A tryptophan on one of the strands of TcpC, a conjugative transposon protein from Robinsoniella sp. RHS, offers its broad ring to a 93-residue minibinder. The structures are computed, and every effect described is a model's estimate of the interface that no experiment has confirmed.

Target sequence: MEYALKADQPDASTMVTDETSSKEIYSFLETFFKFMATGTTEELRYYTKSEVESLKGIYEFIRLDNVAIYQEKEGYQVFTDVWMQDVSTKAEILMQTSVTLVREQDRYVVSEINYGNGGIK

Starting binder: QNEVYARLGKAELVLPPDAESIRFVMRLIKEGKDPTKEDVKEFKRKFEGNLTIKGAKSKDEELKLIEAALRAAKVDYGNPMLAKLTDAVLAAQ

Structure prediction before any mutation:
Amino acid sequence: MEYALKADQPDASTMVTDETSSKEIYSFLETFFKFMATGTTEELRYYTKSEVESLKGIYEFIRLDNVAIYQEKEGYQVFTDVWMQDVSTKAEILMQTSVTLVREQDRYVVSEINYGNGGIK
Amino acid sequence: QNEVYARLGKAELVLPPDAESIRFVMRLIKEGKDPTKEDVKEFKRKFEGNLTIKGAKSKDEELKLIEAALRAAKVDYGNPMLAKLTDAVLAAQ
């Protein structure tokens, strides 16, 4: 087990492999990150438990890679590589991201999002 | 993993988090401004020993990568959901 300064690693036995759940979560996250680049900060709060600052005008969404979803007691922990294009330079930025999802009234809500995976090496 | 990774064509940049580069970025966040050409040059001068840049064929590509990396670090370190983690990184340095 990793030391206390590193973000908790989910147990591999909780990995979600069901195709239906995986597709739902992937689709939600793809929509969410697209909306990060096109929506306002206020509009984003319909998808989050706290205010997340919009990336509108800064980035354009490219894709999600390496999506790994883990079941938790009241939702999911998701790790993914989020690719964004920096509008000013055209450089592509890899944002290694972890997302905590909760299920509220038949929809997904982001309760926590950490760029750079939230851990300390 | 709090590294910033940027690529432009064949060129790549990695910026690992360290206390001084985080302090530089926090100043940019506090000022509320996009990184200027002068900010990019200053960052390069102060922190080129901490950067890994591969495959850049010109100074222009290199500066664009650094600009993109600074902007990405502003997003990463300025996220209110991550404020606690940023404090931990600064304390560990």

The binder's first strand pairs with the target's backbone at E92 and L94, laying binder Y5 and R7 against that tryptophan, W83. Its third helix runs from the target's T89 and D86 toward Y59 and Y115. Each trial mutates the parent, the best binder so far, and the partners named for a mutated residue belong to the target.

The first trial is L8F, at a strand leucine resting against K90 and A91. Predicted binding is essentially unchanged, and the parent stays. Phenylalanine keeps the same partners, so its extra bulk seems to find nothing more to cover.

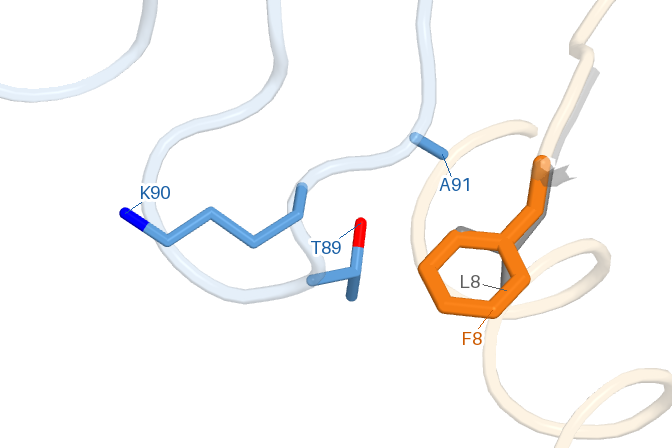
L8F beside target T89, K90 and A91, with the old side chain gray, the new one orange and target residues blue. In every panel, a dashed line is a polar contact in that particular model; only those that persist from model to model count as bonds in the text.

V75L lengthens a third-helix valine that touches L55, Y59 and Y115. The prediction stays level, and valine remains. Leucine reaches M95 but leaves Y59, plausibly an even trade of nonpolar surface.

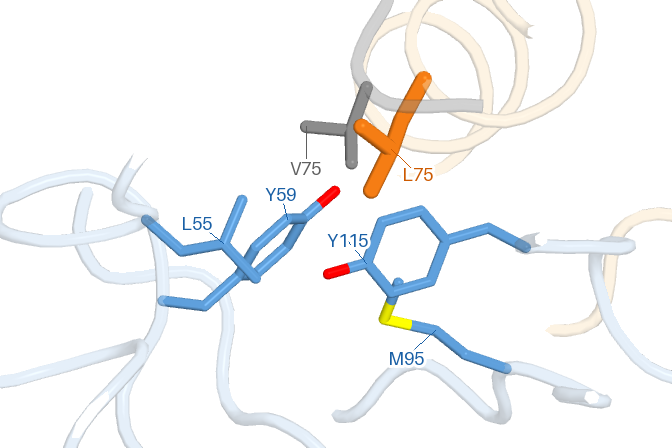
V75L among target L55, Y59, M95 and Y115.

The next trial combines Q1M, A68L, N79D and A88V. Helical A68 sits against D86; in the loops, Q1 grazes N117, N79 grazes I113 and Y115, and A88 has no lasting partner. Predicted binding is far weaker, and the set is dropped. The model cannot place the binder reliably. Crowding at position 68 is one possibility, though no mutation is isolated.

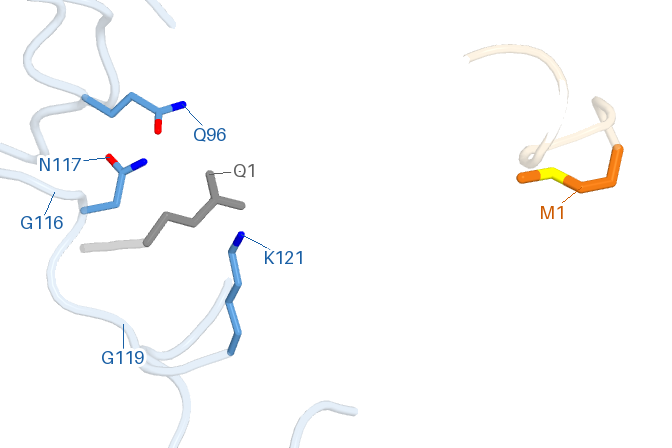
Q1M, laid onto the parent's pose, near target Q96, G116, N117, G119 and K121.

L85S replaces a loop leucine that makes no persistent contact. Predicted affinity increases, and this variant becomes the parent. Serine makes no contact either, but binder L82 now lies against G116 and G118, while binder A72 loses its backbone hydrogen bond to target Y59. The benefit looks indirect, perhaps from a loop that settles differently.

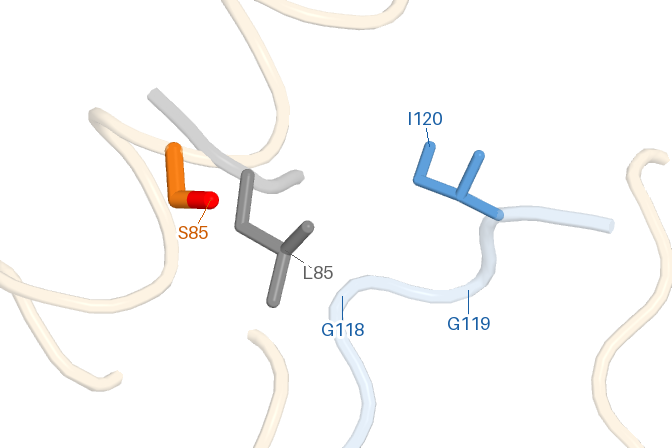
L85S near target G118, G119 and I120.

E3F, G9K, V14L and M81R are tried together. E3 brushes N117, M81 rests on E112, and G9 and V14 lack regular partners. The modelled interaction holds steady, and none is kept. L14 reaches target M1, but F3 and R81 make only glancing contacts, and binder N79 and L82 slip off Y115 and G116, respectively. Small gains and losses may cancel.

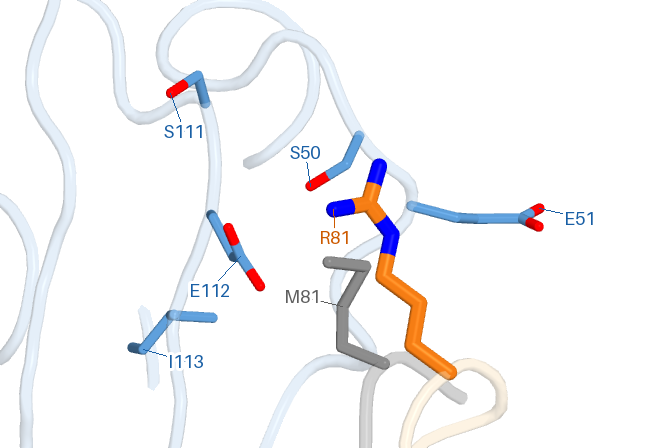
M81R beside target S50, E51, S111, E112 and I113.

Another trial joins Y5L, A68Q, D76S and L82S. Y5 covers W83 and L94 and pairs with the L94 backbone, A68 meets D86, D76 touches G116, and L82 touches G116 and G118. The variant comes out far behind in the prediction and is discarded. No dependable pose emerges. Losing the aromatic ring could matter, but with the strand, helix and loop all altered, the cause is unresolved.

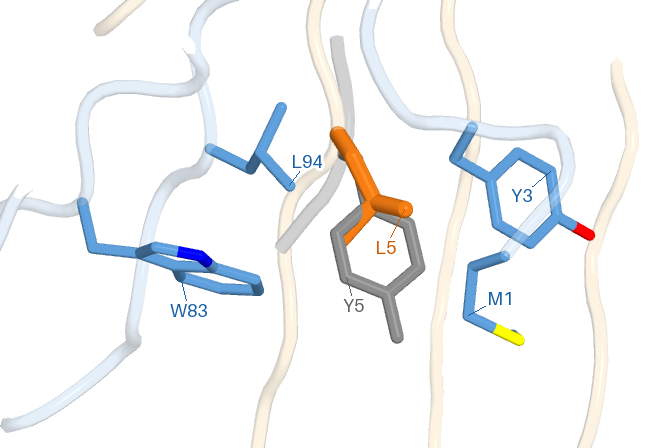
Y5L with target M1, Y3, W83 and L94.

R7P changes a strand arginine that leans on W83 and holds E92 through both a backbone hydrogen bond and a salt bridge, despite the like charge of nearby target R63. Predicted affinity decreases sharply, so arginine stays. Proline makes no stable contact, the binder moves, and its Y5 loses the L94 pairing while its L8 leaves K90 and A91. Lacking both an amide hydrogen and a charge, proline probably undoes the strand's attachment.

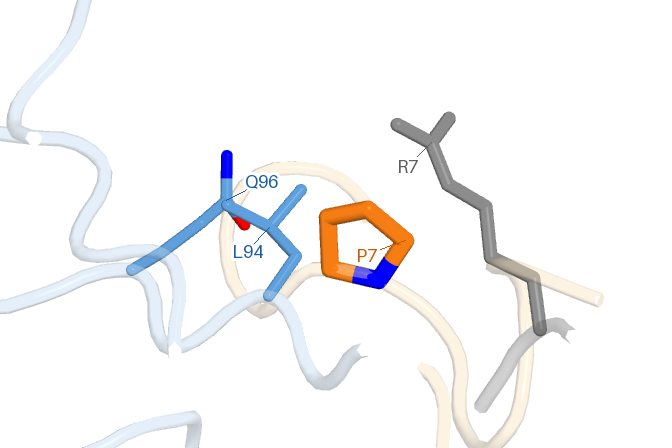
R7P near target L94 and Q96, with the parent laid onto the new pose.

A6Y enlarges the neighbouring strand alanine, which only skims E92 and I93. It is predicted to weaken binding greatly and is rejected. Tyrosine presses on I93, but the pose changes and binder D76 and L82 lose their glycine contacts. The ring may force the two proteins to rearrange.

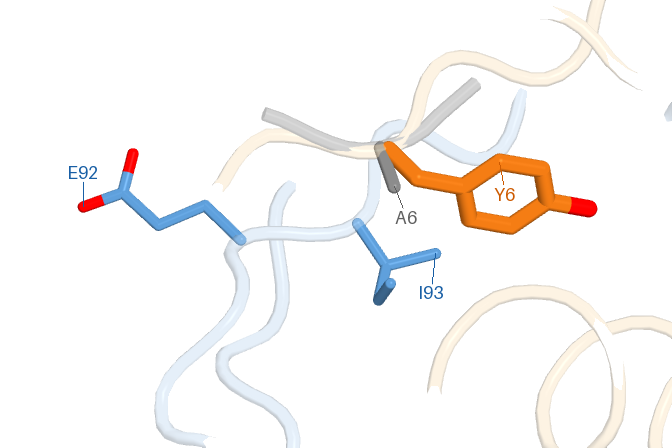
A6Y against target E92 and I93.

Next come Q1F, E3R, V75M and L82F. Q1 and E3 brush N117, V75 touches L55, Y59 and Y115, and L82 lies on G116 and G118. The modelled interaction gets much weaker, and the parent stands. In a shifted pose, R3 forms a salt bridge with target E2, M75 trades Y115 for M95, and F82 moves onto Y115. The added bulk may disturb the fit, but no single mutation can be blamed.

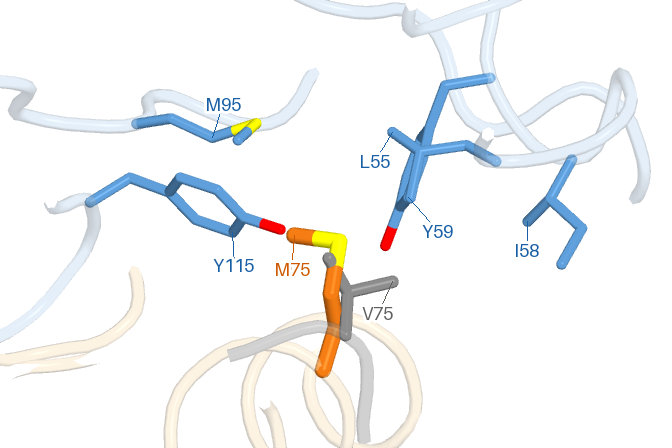
V75M among target L55, I58, Y59, M95 and Y115.

A6N puts a polar side chain in place of the alanine bordering E92 and I93. Predicted binding is much weaker, and alanine is retained. Asparagine meets I93, the binder shifts, and its L82 leaves G118. Since tyrosine and asparagine differ in chemistry yet both exceed alanine in size, limited room is the likeliest explanation.

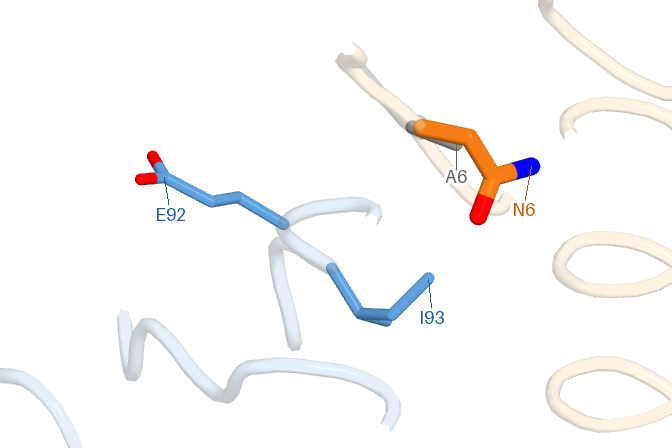
A6N against target E92 and I93.

N79D, now alone, adds a negative charge to a loop residue that rests on Y115 in this parent. Predicted affinity is about the same, and the mutation is not adopted. The pose moves, leaving aspartate in light contact with I113, N114 and Y115. This suggests that N79D was not by itself responsible for the earlier loss of pose.

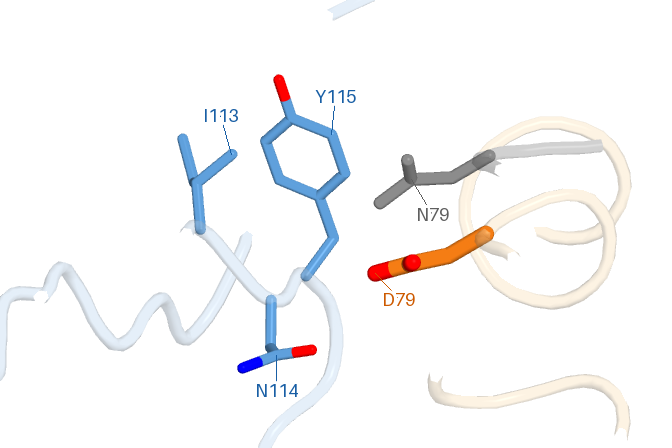
N79D beside target I113, N114 and Y115.

E3F and V14L return with L63Y and E67K. E3 skims N117, helical E67 touches T89, and V14 and L63 have no consistent partners. The variant draws level in the prediction and is set aside. K67 keeps T89, so that contact apparently accepts either charge. As the binder shifts, its R71 gains a hydrogen bond to S88 and its M81 reaches V52, perhaps offsetting the glycine contacts its L82 loses.

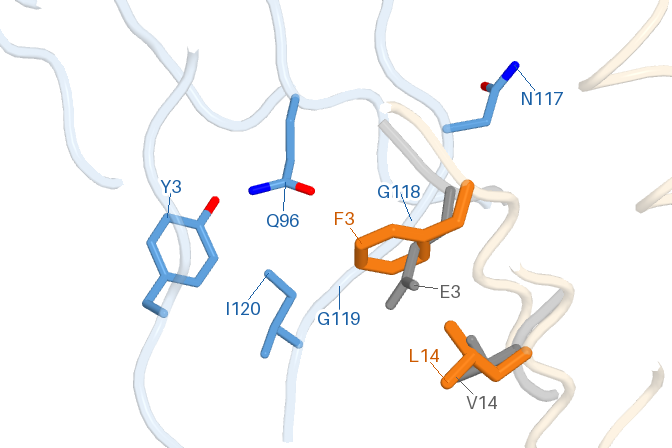
E3F and V14L, shown with target Y3, Q96, N117, G118, G119 and I120.

The following trial makes N2I, R7I, R71K and V89G. N2 touches G116 and N117 and hydrogen-bonds to the G116 backbone; R7 holds W83 and E92; helical R71 lies along I58 and forms a salt bridge with D86; V89 has no fixed partner. Predicted affinity decreases steeply, and all are abandoned. The pose changes, I2 loses the hydrogen bond, and I7 keeps the backbone pairing without the salt bridge. K71 still pairs with D86 and bonds to S88 but leaves I58. Any of these losses may contribute.

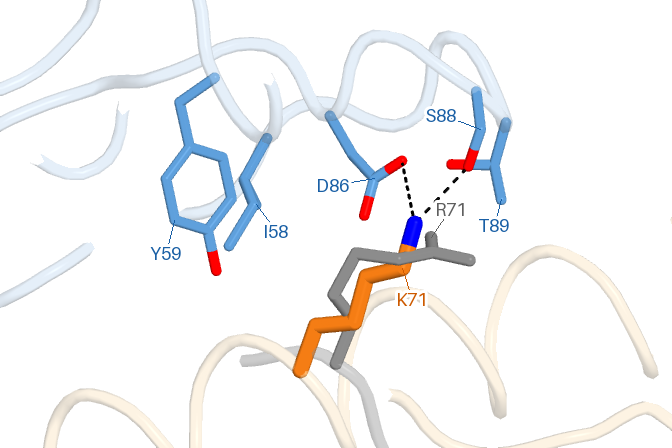
R71K with target I58, Y59, D86, S88 and T89.

A68D alters only the helical alanine facing D86. The modelled interaction gets far weaker, so the parent is kept. The binder again has no reliable placement. Repulsion between carboxylates is likely, and because the variants carrying leucine or glutamine here also lost their pose, tight space may matter too.

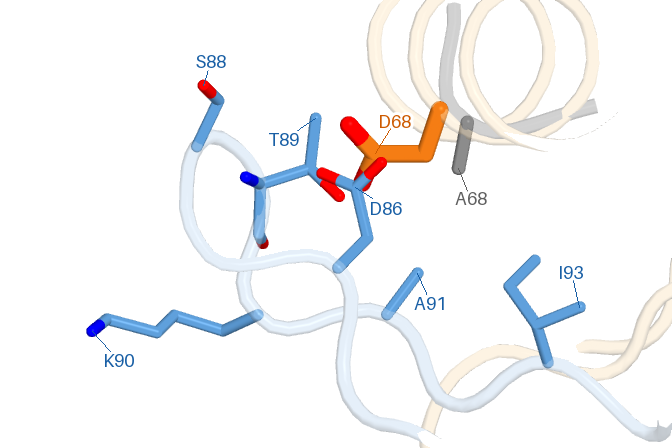
A68D, laid onto the parent's pose, with target D86, S88, T89, K90, A91 and I93.

I22T, M26N, V75T and D76Q arrive together. I22 and M26, on the first helix, have no steady partners; V75 touches L55, Y59 and Y115, and D76 touches G116. Predicted binding is stronger, and all four pass into the new parent. T75, similar in shape to valine but bearing a hydroxyl, hydrogen-bonds to Y59 and keeps Y115. Uncharged Q76 lies against M95 and Y115. In the altered pose, binder P80 forms a backbone hydrogen bond with E53 and binder M81 meets V52, while binder L82 leaves the glycines. The new helix and loop contacts plausibly explain the gain, but the credit belongs to the group.

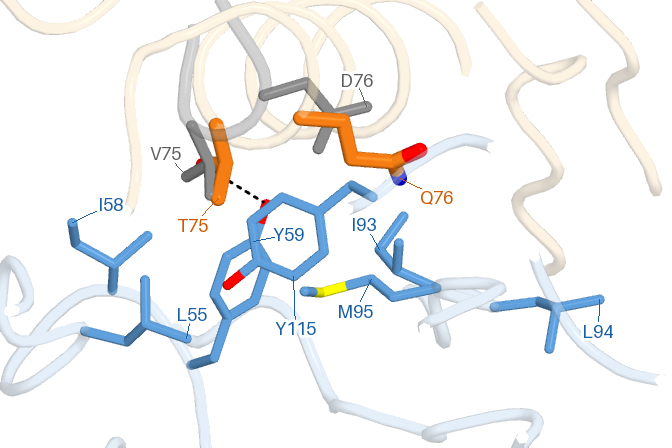
V75T and D76Q with target L55, I58, Y59, I93, L94, M95 and Y115.

E3R reverses the charge of a loop residue that now grazes target M1. Predicted binding hardly changes, and glutamate stays. Arginine merely brushes Q96, consistent with a peripheral position.

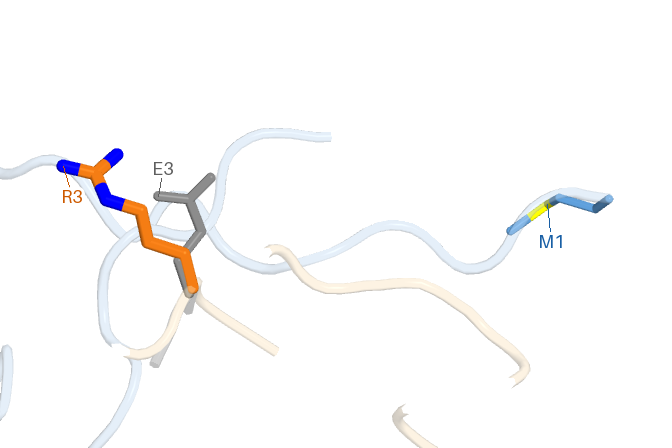
E3R near target M1.

L63Q makes a third-helix leucine polar, at a position with no sustained contact. The prediction shows no real difference, and the mutation is not carried forward. Glutamine also finds no partner, which probably explains the indifference.

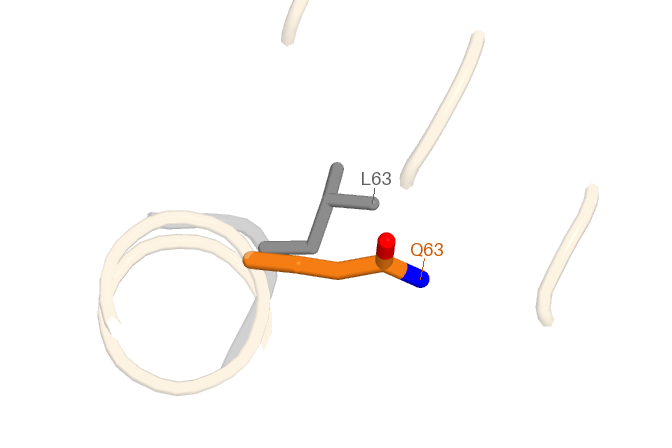
L63Q, with no target residue close enough to be drawn.

The best design overall carries I22T, M26N, V75T, D76Q and L85S. It comes out ahead of the start in the prediction, with a confidently modelled interface.

Final binder: QNEVYARLGKAELVLPPDAESTRFVNRLIKEGKDPTKEDVKEFKRKFEGNLTIKGAKSKDEELKLIEAALRAAKTQYGNPMLAKSTDAVLAAQ

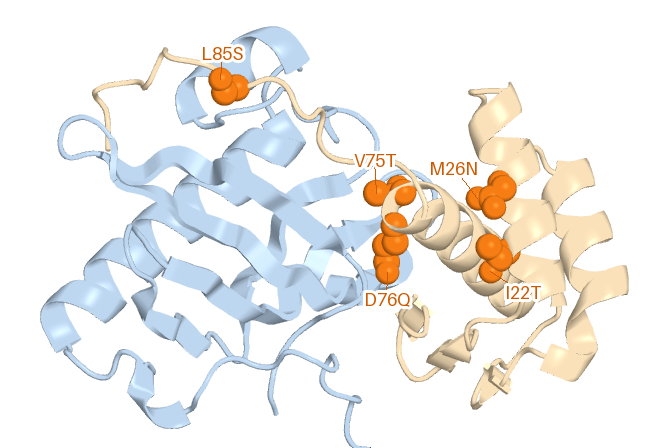
The final complex, with the target pale blue, the binder pale orange and side chains that differ from the start as orange spheres.

The predictions favor a binder strand paired with target E92 and L94. The best design uses an aromatic residue at binder position 5 over W83, an arginine at 7 bridging to E92, and a leucine or equally acceptable phenylalanine at 8 beside K90 and A91. On the helix, the favored arrangement has R71 spanning target I58 and D86, a small hydroxyl-bearing residue at 75 for Y59, and a neutral one at 76 for M95 and Y115, though these were supported only in combination. The following loop meets target E51 and E53 through its backbone, and serine is preferred to leucine at binder position 85. Binder positions 3 and 63 appear tolerant. The predictions favor keeping alanine at 6 and 68, and avoiding proline at 7, larger side chains beside target I93 at position 6, and a negative charge facing target D86.